# Fitting a nanobody around a target tryptophan

A tryptophan on a β-strand marked the site on this target, a conserved domain protein from Ruminococcus. The starting nanobody approached it with two of its binding loops, CDR1 and CDR2, while CDR3 lay against other aromatic and acidic side chains.

Target sequence: MLVSTENGTVLIDSFADIEAVIRRSAADGTAEIWLSGDAHYPAIAILLNGDHACVDFFGTDNGNIKMTPGNYPHEIMFRAGGEEWLAPANAVISLDEAVLCAEEFCHSLNLPACVTWQDGV

Starting nanobody: AVQLQASGGGFVQPGGSLRLSCAASGFTSRFGAVGWFRQAPGKEREFVSSITFDFGIAFYADSVKGRFTISRDNSKNTVYLQMNSLRAEDTATYYCAKVPHFFIPANAKYWGQGTQVTVSS

The two are predicted to dock like this:
């Protein structure tokens, strides 16, 4: 699995090591992490802020874009593309849910089943 | 500093084509994205299309899907919007902007000056 951060792209074969990257990044504050196979698609983008996350799924170009559904009580700030982004409450999930999504994606290279996704805007 | 400059507007007949360019520089994140927006007189600014710099993930408003193509030159800091099959309702001032999250372009902080597109017989 290719793991992309602000610092570069590395190939990581073990999900335990990928999970460790995700959890360390979240513990440091805000982060943006992308997971992909050898192709442009499918990919997921994981936005992190501590115990909160927002995950985007990209199945194909322009036609299969999904975002995590949340039921969080308020908006959460993330950094996306180097900018602060205030995510709506209905897009925020927990860090543990994001890790589960990442694990299912690494196994299947498909839309994770752990949450009920909503269409991207 | 982040700088964006839109160009390439003009007059065109219905069914014609134009190619807009956005020169974009000063981004500090590999995950930066550029969005195209347009505003007709007396109307609110609306989203047209966006592309991420690193992965080239593109998204289109329903009103332009299939007619417009966004692209990025990998060797340059330039984003293009190829507009085909132009219609009178495409007449607007077109702007490019840095967007923190390409699904939800609200709160874009960095805007270029606009370029006028006029589609008229």
């Amino acid at each position: 699995m290719l793991v992309s951060t602000e610092n570069g792209t590395v190939l990581i074969d073990s999900f335990a090591d990928i999970e460790a990257v995700i959890r360390r990044s979240a513990a440091d504050g805000t982060a943006e992490i992308w997971l992909s196979g050898d192709a442009h698609y499918p990919a997921i983008a994981i936005l992190l802020n501590g115990d909160h996350a927002c995950v985007d799924f990209f199945g194909t170009d322009n036609g299969n874009i999904k975002m995590t559904p949340g039921n969080y009580p308020h908006e959460i700030m993330f950094r996306a593309g180097g900018e602060e982004w205030l995510a709506p409450a209905n897009a925020v999930i927990s860090l543990d849910e994001a890790v589960l999504c990442a694990e299912e994606f690494c196994h299947s290279l498909n839309l994770p089943a752990c949450v009920t996704w909503q269409d991207g805007v | 500093a982040v700088q964006l400059q839109a160009s390439g507007g003009g007059f065109v007949q219905p069914g014609g084509s134009l190619r807009l360019s956005c020169a974009a520089s000063g981004f500090t994140s590999r995950f930066g994205a550029v969005g195209w927006f347009r505003q007709a007189p007396g109307k609110e600014r609306e989203f047209v299309s966006s592309i991420t710099f690193d992965f080239g993930i593109a998204f289109y408003a329903d009103s332009v899907k299939g007619r417009f193509t966004i692209s990025r030159d990998n060797s340059k800091n330039t984003v293009y919007l190829q507009m085909n099959s132009l219609r009178a309702e495409d007449t607007a001032t077109y702007y490019c902007a840095k967007v923190p999250h390409f699904f939800i372009p609200a709160n874009a902080k960095y805007w270029g000056q606009g370029t006028q597109v006029t589609v008229s017989s």

That tryptophan was the target's Trp34. Residues are numbered sequentially along each chain, not by an antibody scheme. All structures and binding effects described here were predicted, not measured. Each trial was made from, and compared with, the best design so far, called the parent.

## Trial 1: F102Y

The binder's Phe102, in CDR3, rested against target Phe58 and Ile65. Adding a hydroxyl to make tyrosine left computed binding about the same, and the parent was kept. The ring now met target Trp34 and Phe58, apparently trading one hydrophobic neighbour for another.

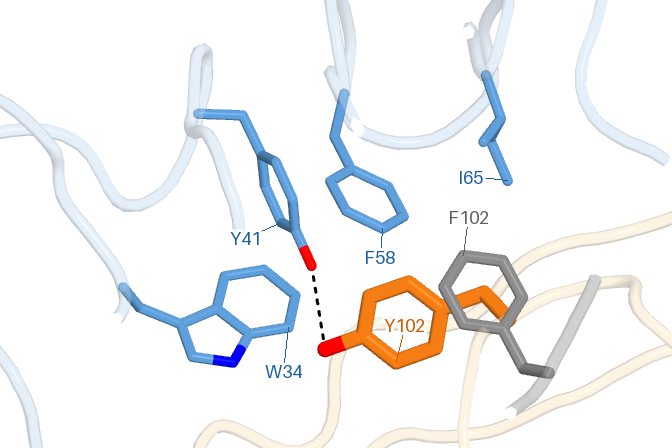
F102Y, with the old side chain gray, the new one orange, and target Trp34, Tyr41, Phe58 and Ile65 blue. Throughout, dashed lines are the polar contacts of just the one model drawn; some don't hold up in repeat predictions, and the text doesn't count them.

## Trial 2: P100V+F102Y

The same tyrosine was paired with valine in place of CDR3's Pro100, which touched target Trp85. The pair scored above the parent and was carried forward.

Val100 reached target Glu83 as well as Trp85, and Tyr102 hydrogen-bonded to target Glu32. Glu83 also gained a salt bridge from binder Lys109 and a hydrogen bond from binder Tyr110. Since F102Y alone was neutral, the valine mattered, by itself or together with the tyrosine. Removing proline's backbone constraint may have let the loop resettle.

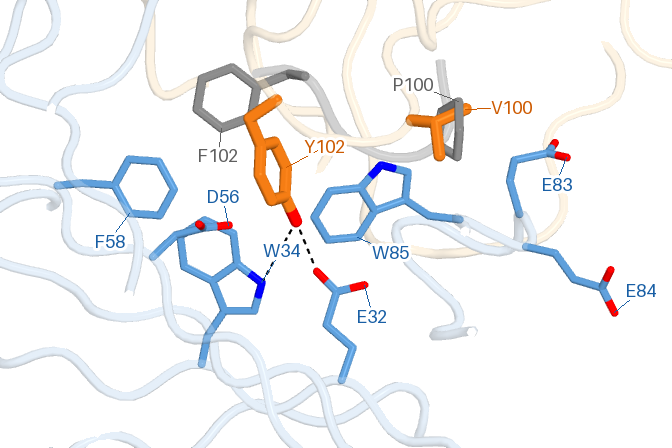
P100V+F102Y with target Glu32, Trp34, Phe58, Glu83 and Trp85.

## Trial 3: S29T+K109Y

In CDR1, Ser29 hydrogen-bonded to target Glu6 and touched Gly81; in CDR3, Lys109 paired with target Glu83. With threonine and tyrosine in their places, the design ranked lower.

Thr29 kept its hydrogen bond, but binder Arg30 lost its backbone bond to Glu6. Tyr109 gave up the salt bridge and bonded to the backbone of target Glu84. Either substitution could have been responsible.

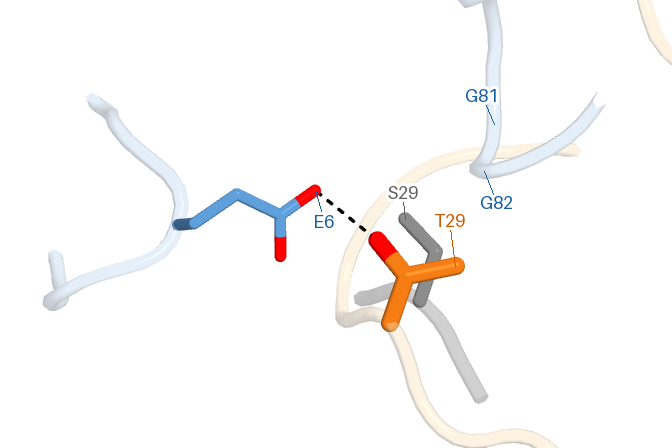
S29T beside target Glu6, Gly81 and Gly82.

## Trial 4: R30N

Arg30 of CDR1 lay along a turn in the target, hydrogen-bonding to Thr5, Glu6, Gly8 and Thr9. Computed binding went down when it became asparagine. Asn30 held no lasting contact with the target, which suggested that its short amide could not match arginine's reach and supply of hydrogen-bond donors.

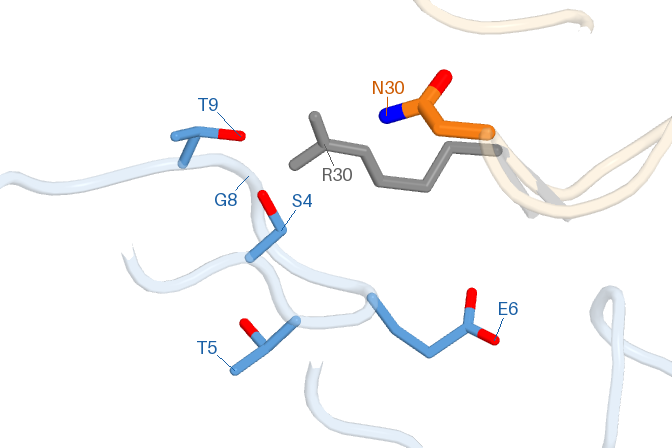
R30N with target Ser4, Thr5, Glu6, Gly8 and Thr9.

## Trial 5: F103A

CDR3's Phe103, which leaned on target Ile65 and Gly120, was trimmed to alanine. The calculation favored the substitution, and it joined the parent.

Ala103 touched target Ile65 and Met67 and made a backbone-to-backbone hydrogen bond with Val121, the target's last residue. Binder Ile104 also reached Met67. The bulky ring had probably held the loop's main chain away from the surface.

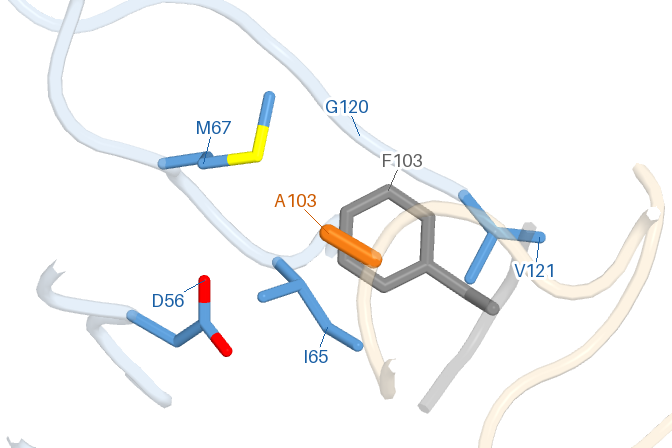
F103A among target Ile65, Met67, Gly120 and Val121.

## Trial 6: K98P

Lys98, at the base of CDR3, formed a salt bridge with target Glu83 and a hydrogen bond to the backbone of target Gly81. Proline here was expected to hurt binding. Lacking both a charge and a donor, it made no stable target contact. Binder Tyr102 also let go of target Glu32, so the disturbance may have spread along the loop.

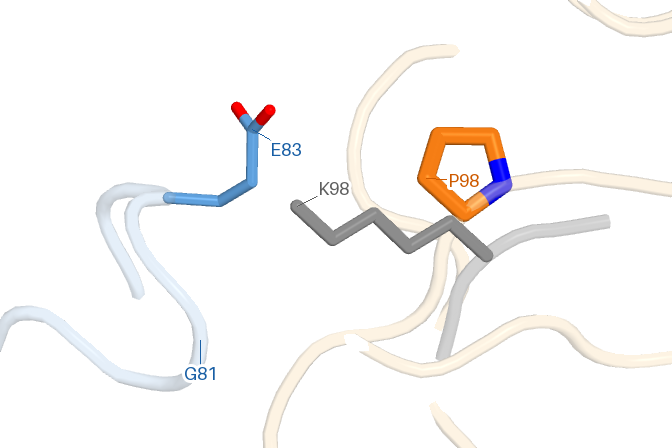
K98P near target Gly81 and Glu83.

## Trial 7: R30N

Asparagine replaced binder Arg30 again, now in the parent carrying Ala103, where the arginine still held the target's turn from Thr5 to Thr9. The variant scored below the parent. Asn30 only grazed target Glu6, and CDR2 lost backbone hydrogen bonds to target His40 and Tyr41. In both backgrounds, asparagine seemed too short for the job.

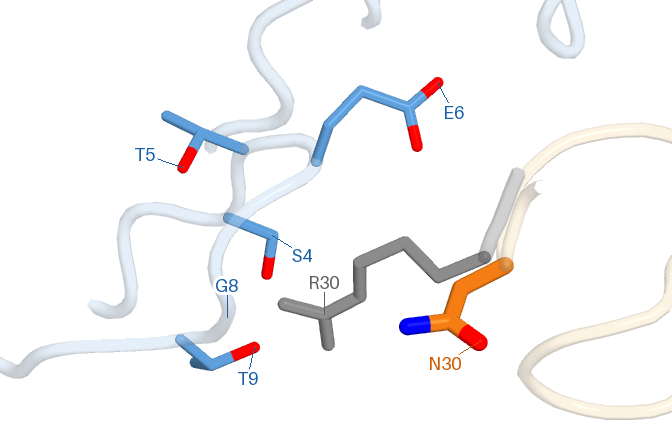
R30N beside target Thr5, Glu6, Gly8 and Thr9.

## Trial 8: F59W

Phe59 of CDR2 sat against target Phe58, Ile65 and Val121. Enlarging it to tryptophan left the ranking essentially unchanged, so phenylalanine stayed. Trp59 met the same residues, and this hydrophobic patch appeared to accept either ring.

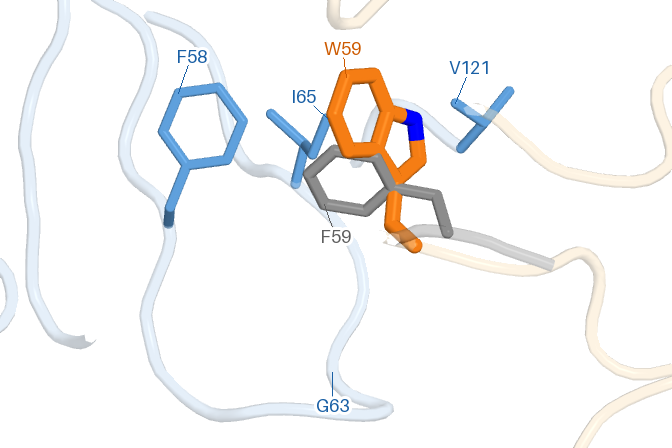
F59W with target Phe58, Gly63, Ile65 and Val121.

## Trial 9: F31Y

CDR1's Phe31 nestled among target Ser4, Thr5, Glu6, Glu32 and Trp34. With tyrosine there, computed binding went down sharply.

Tyr31 did form hydrogen bonds to the backbone of target Ser4 and Thr5. However, binder Arg30 and Phe55 lost their backbone bonds to target Glu6 and His40, respectively. The longer side chain probably fitted this snug space only by displacing its neighbours, at a cost the new bonds could not repay.

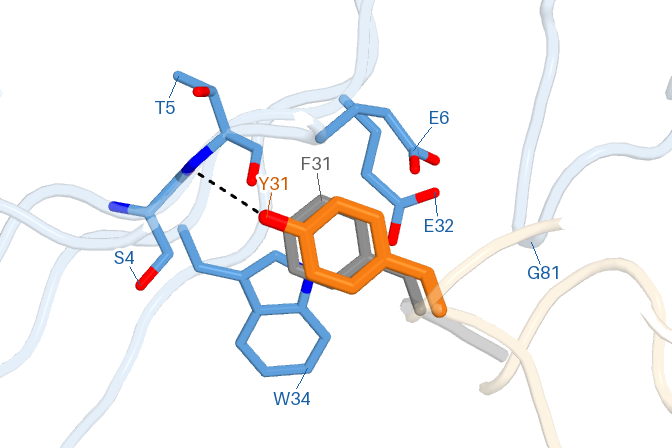
F31Y among target Ser4, Thr5, Glu6, Glu32 and Trp34.

## Trial 10: H101N+Y102P

In CDR3, His101 hydrogen-bonded to target Asp56 and touched Met67 and Trp85, while Tyr102 bonded to target Glu32 and lay against Trp34 and Phe58. Changing them to asparagine and proline was disfavored by the calculation.

Asn101 kept the Asp56 bond but left Met67, and Pro102 retained only Phe58. Losing both aromatic rings likely loosened the fit, though the cost could not be divided between them.

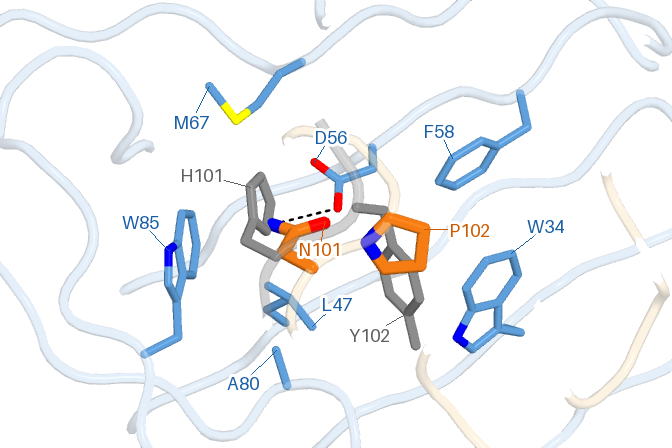
H101N+Y102P with target Trp34, Asp56, Phe58, Met67 and Trp85.

## Trial 11: S29Q

Binder Ser29, bonded to target Glu6 and touching Gly81, was lengthened to glutamine. The design ranked about level with the parent and was not adopted. Gln29 dropped the hydrogen bond and lay against target Gly81 and Gly82. Either that bond was worth little or the added contact made up for it.

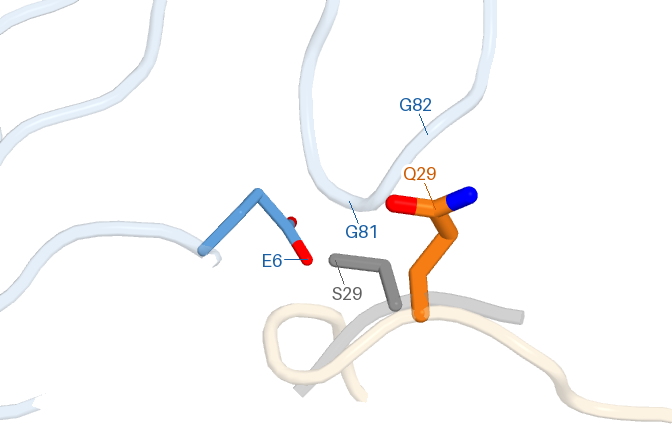
S29Q near target Glu6, Gly81 and Gly82.

## Trial 12: Y102K

Lysine replaced binder Tyr102, whose partners were target Glu32, Trp34 and Phe58. This variant ranked lower. Although a positive charge might seem to suit Glu32, Lys102 formed no salt bridge and merely brushed target Ile65. Binder Phe55 also slipped off Trp34. A flexible, charged chain was probably a poor substitute for a flat ring between aromatic neighbours.

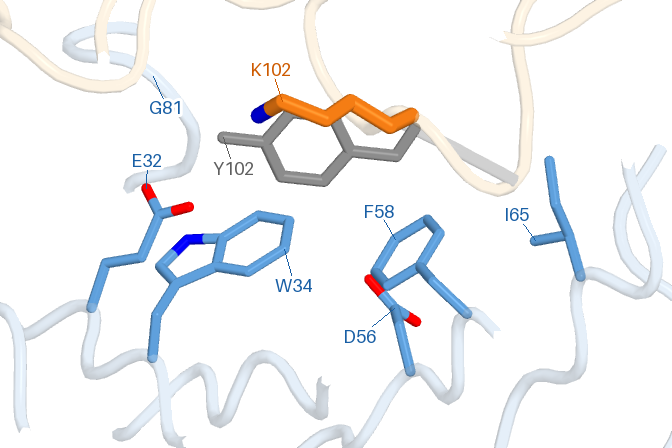
Y102K with target Glu32, Trp34, Phe58 and Ile65.

## Trial 13: F59N+H101N

Asparagine replaced both binder Phe59, which covered target Phe58, Ile65 and Val121, and binder His101, which engaged target Asp56, Met67 and Trp85. Together the substitutions were expected to hurt.

Asn59 kept only Ile65, and Asn101 again held its hydrogen bond while losing Met67. Reduced hydrophobic contact was a plausible cause. H101N had now appeared in two disfavored pairs, but never alone, so its own effect remained uncertain.

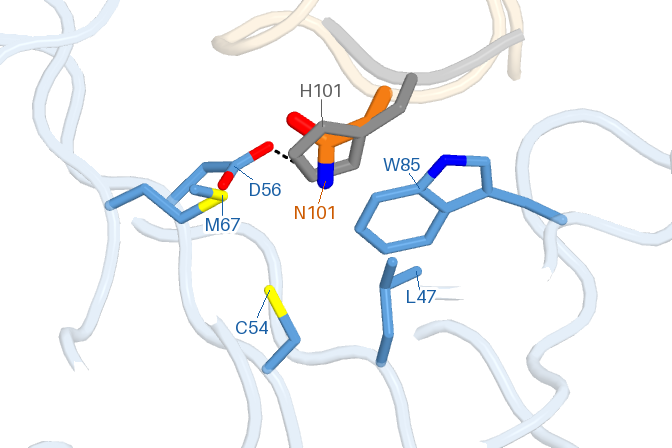
H101N with target Leu47, Cys54, Asp56, Met67 and Trp85.

## Trial 14: F31H

Binder Phe31, lodged between the target's Ser4 to Glu6 stretch and its Glu32 and Trp34, became histidine. Computed binding went up, and this design became the parent.

His31 preserved most of the ring contacts and hydrogen-bonded to the backbone of target Glu6 and Glu32. Binder Arg30 and Asp54 gained bonds to target Ser4, although Arg30 lost its bond to target Gly8. Tyrosine had also added hydrogen bonds here, so the difference was probably size: histidine offered polar atoms within a smaller ring.

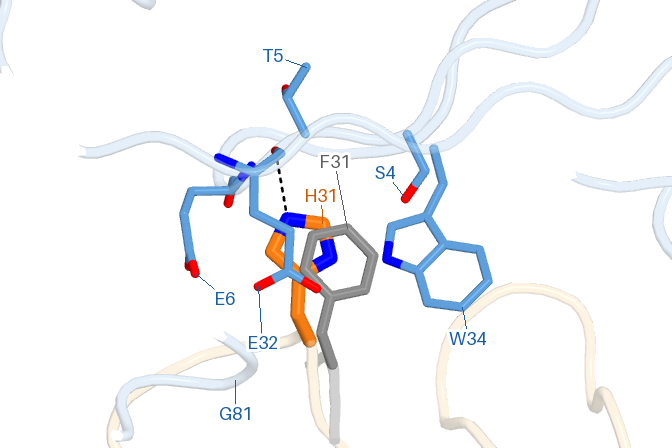
F31H among target Ser4, Thr5, Glu6, Glu32 and Trp34.

## Trial 15: S29Y

Binder Ser29, still in contact with target Glu6 and Gly81, was exchanged for tyrosine. The result scored below the parent and was set aside.

Like glutamine, Tyr29 left Glu6 and rested on target Gly81 and Gly82, so that shift alone was an unlikely explanation. This time, however, binder Arg30 and His31 also lost hydrogen bonds to Glu6, suggesting that the large ring had nudged CDR1 out of position.

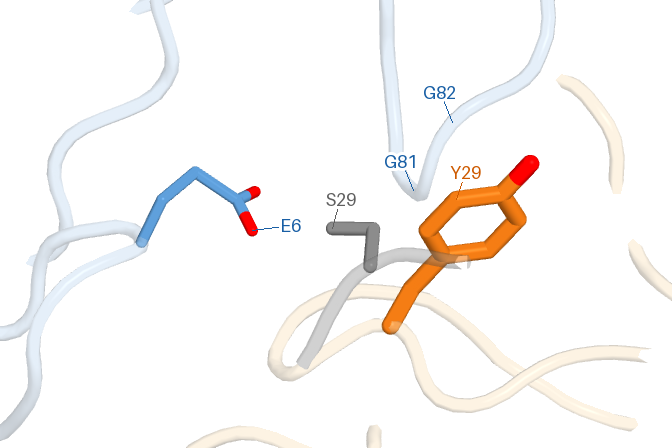
S29Y beside target Glu6, Gly81 and Gly82.

## The final design: F31H+P100V+F102Y+F103A

The best design overall came from trial 14: AVQLQASGGGFVQPGGSLRLSCAASGFTSRHGAVGWFRQAPGKEREFVSSITFDFGIAFYADSVKGRFTISRDNSKNTVYLQMNSLRAEDTATYYCAKVVHYAIPANAKYWGQGTQVTVSS

It ranked far higher than the starting nanobody, and its interface was predicted with confidence.

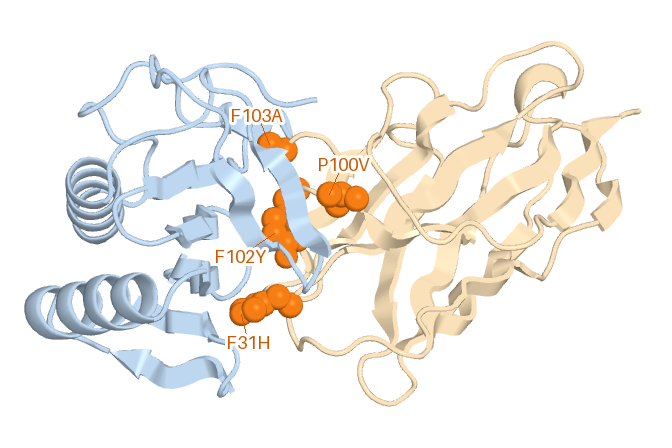
The whole final complex, with the target pale blue, the binder pale orange, and side chains that differ from the start as orange spheres.

## What this target wants from a binder

In CDR1, the predictions favored a long hydrogen-bond donor, arginine, at position 30 and a compact polar ring, histidine, at 31. Position 29 accepted serine or glutamine. In CDR2, Phe55 and its neighbours covered target Trp34, while either phenylalanine or tryptophan at 59 suited the patch around target Ile65.

In CDR3, they favored lysine at 98 facing target Glu83, valine at 100 alongside tyrosine at 102, and a small residue at 103 that let the backbone reach target Val121. Binder His101 and Lys109 complemented target Asp56 and Glu83, although both were changed only in pairs.

The calculation advised against tyrosine at binder positions 29 and especially 31, asparagine at 30, proline at 98 and lysine at 102. Overall, it favored side chains that met the target's backbone and acidic groups without crowding out the hydrogen bonds of their neighbours.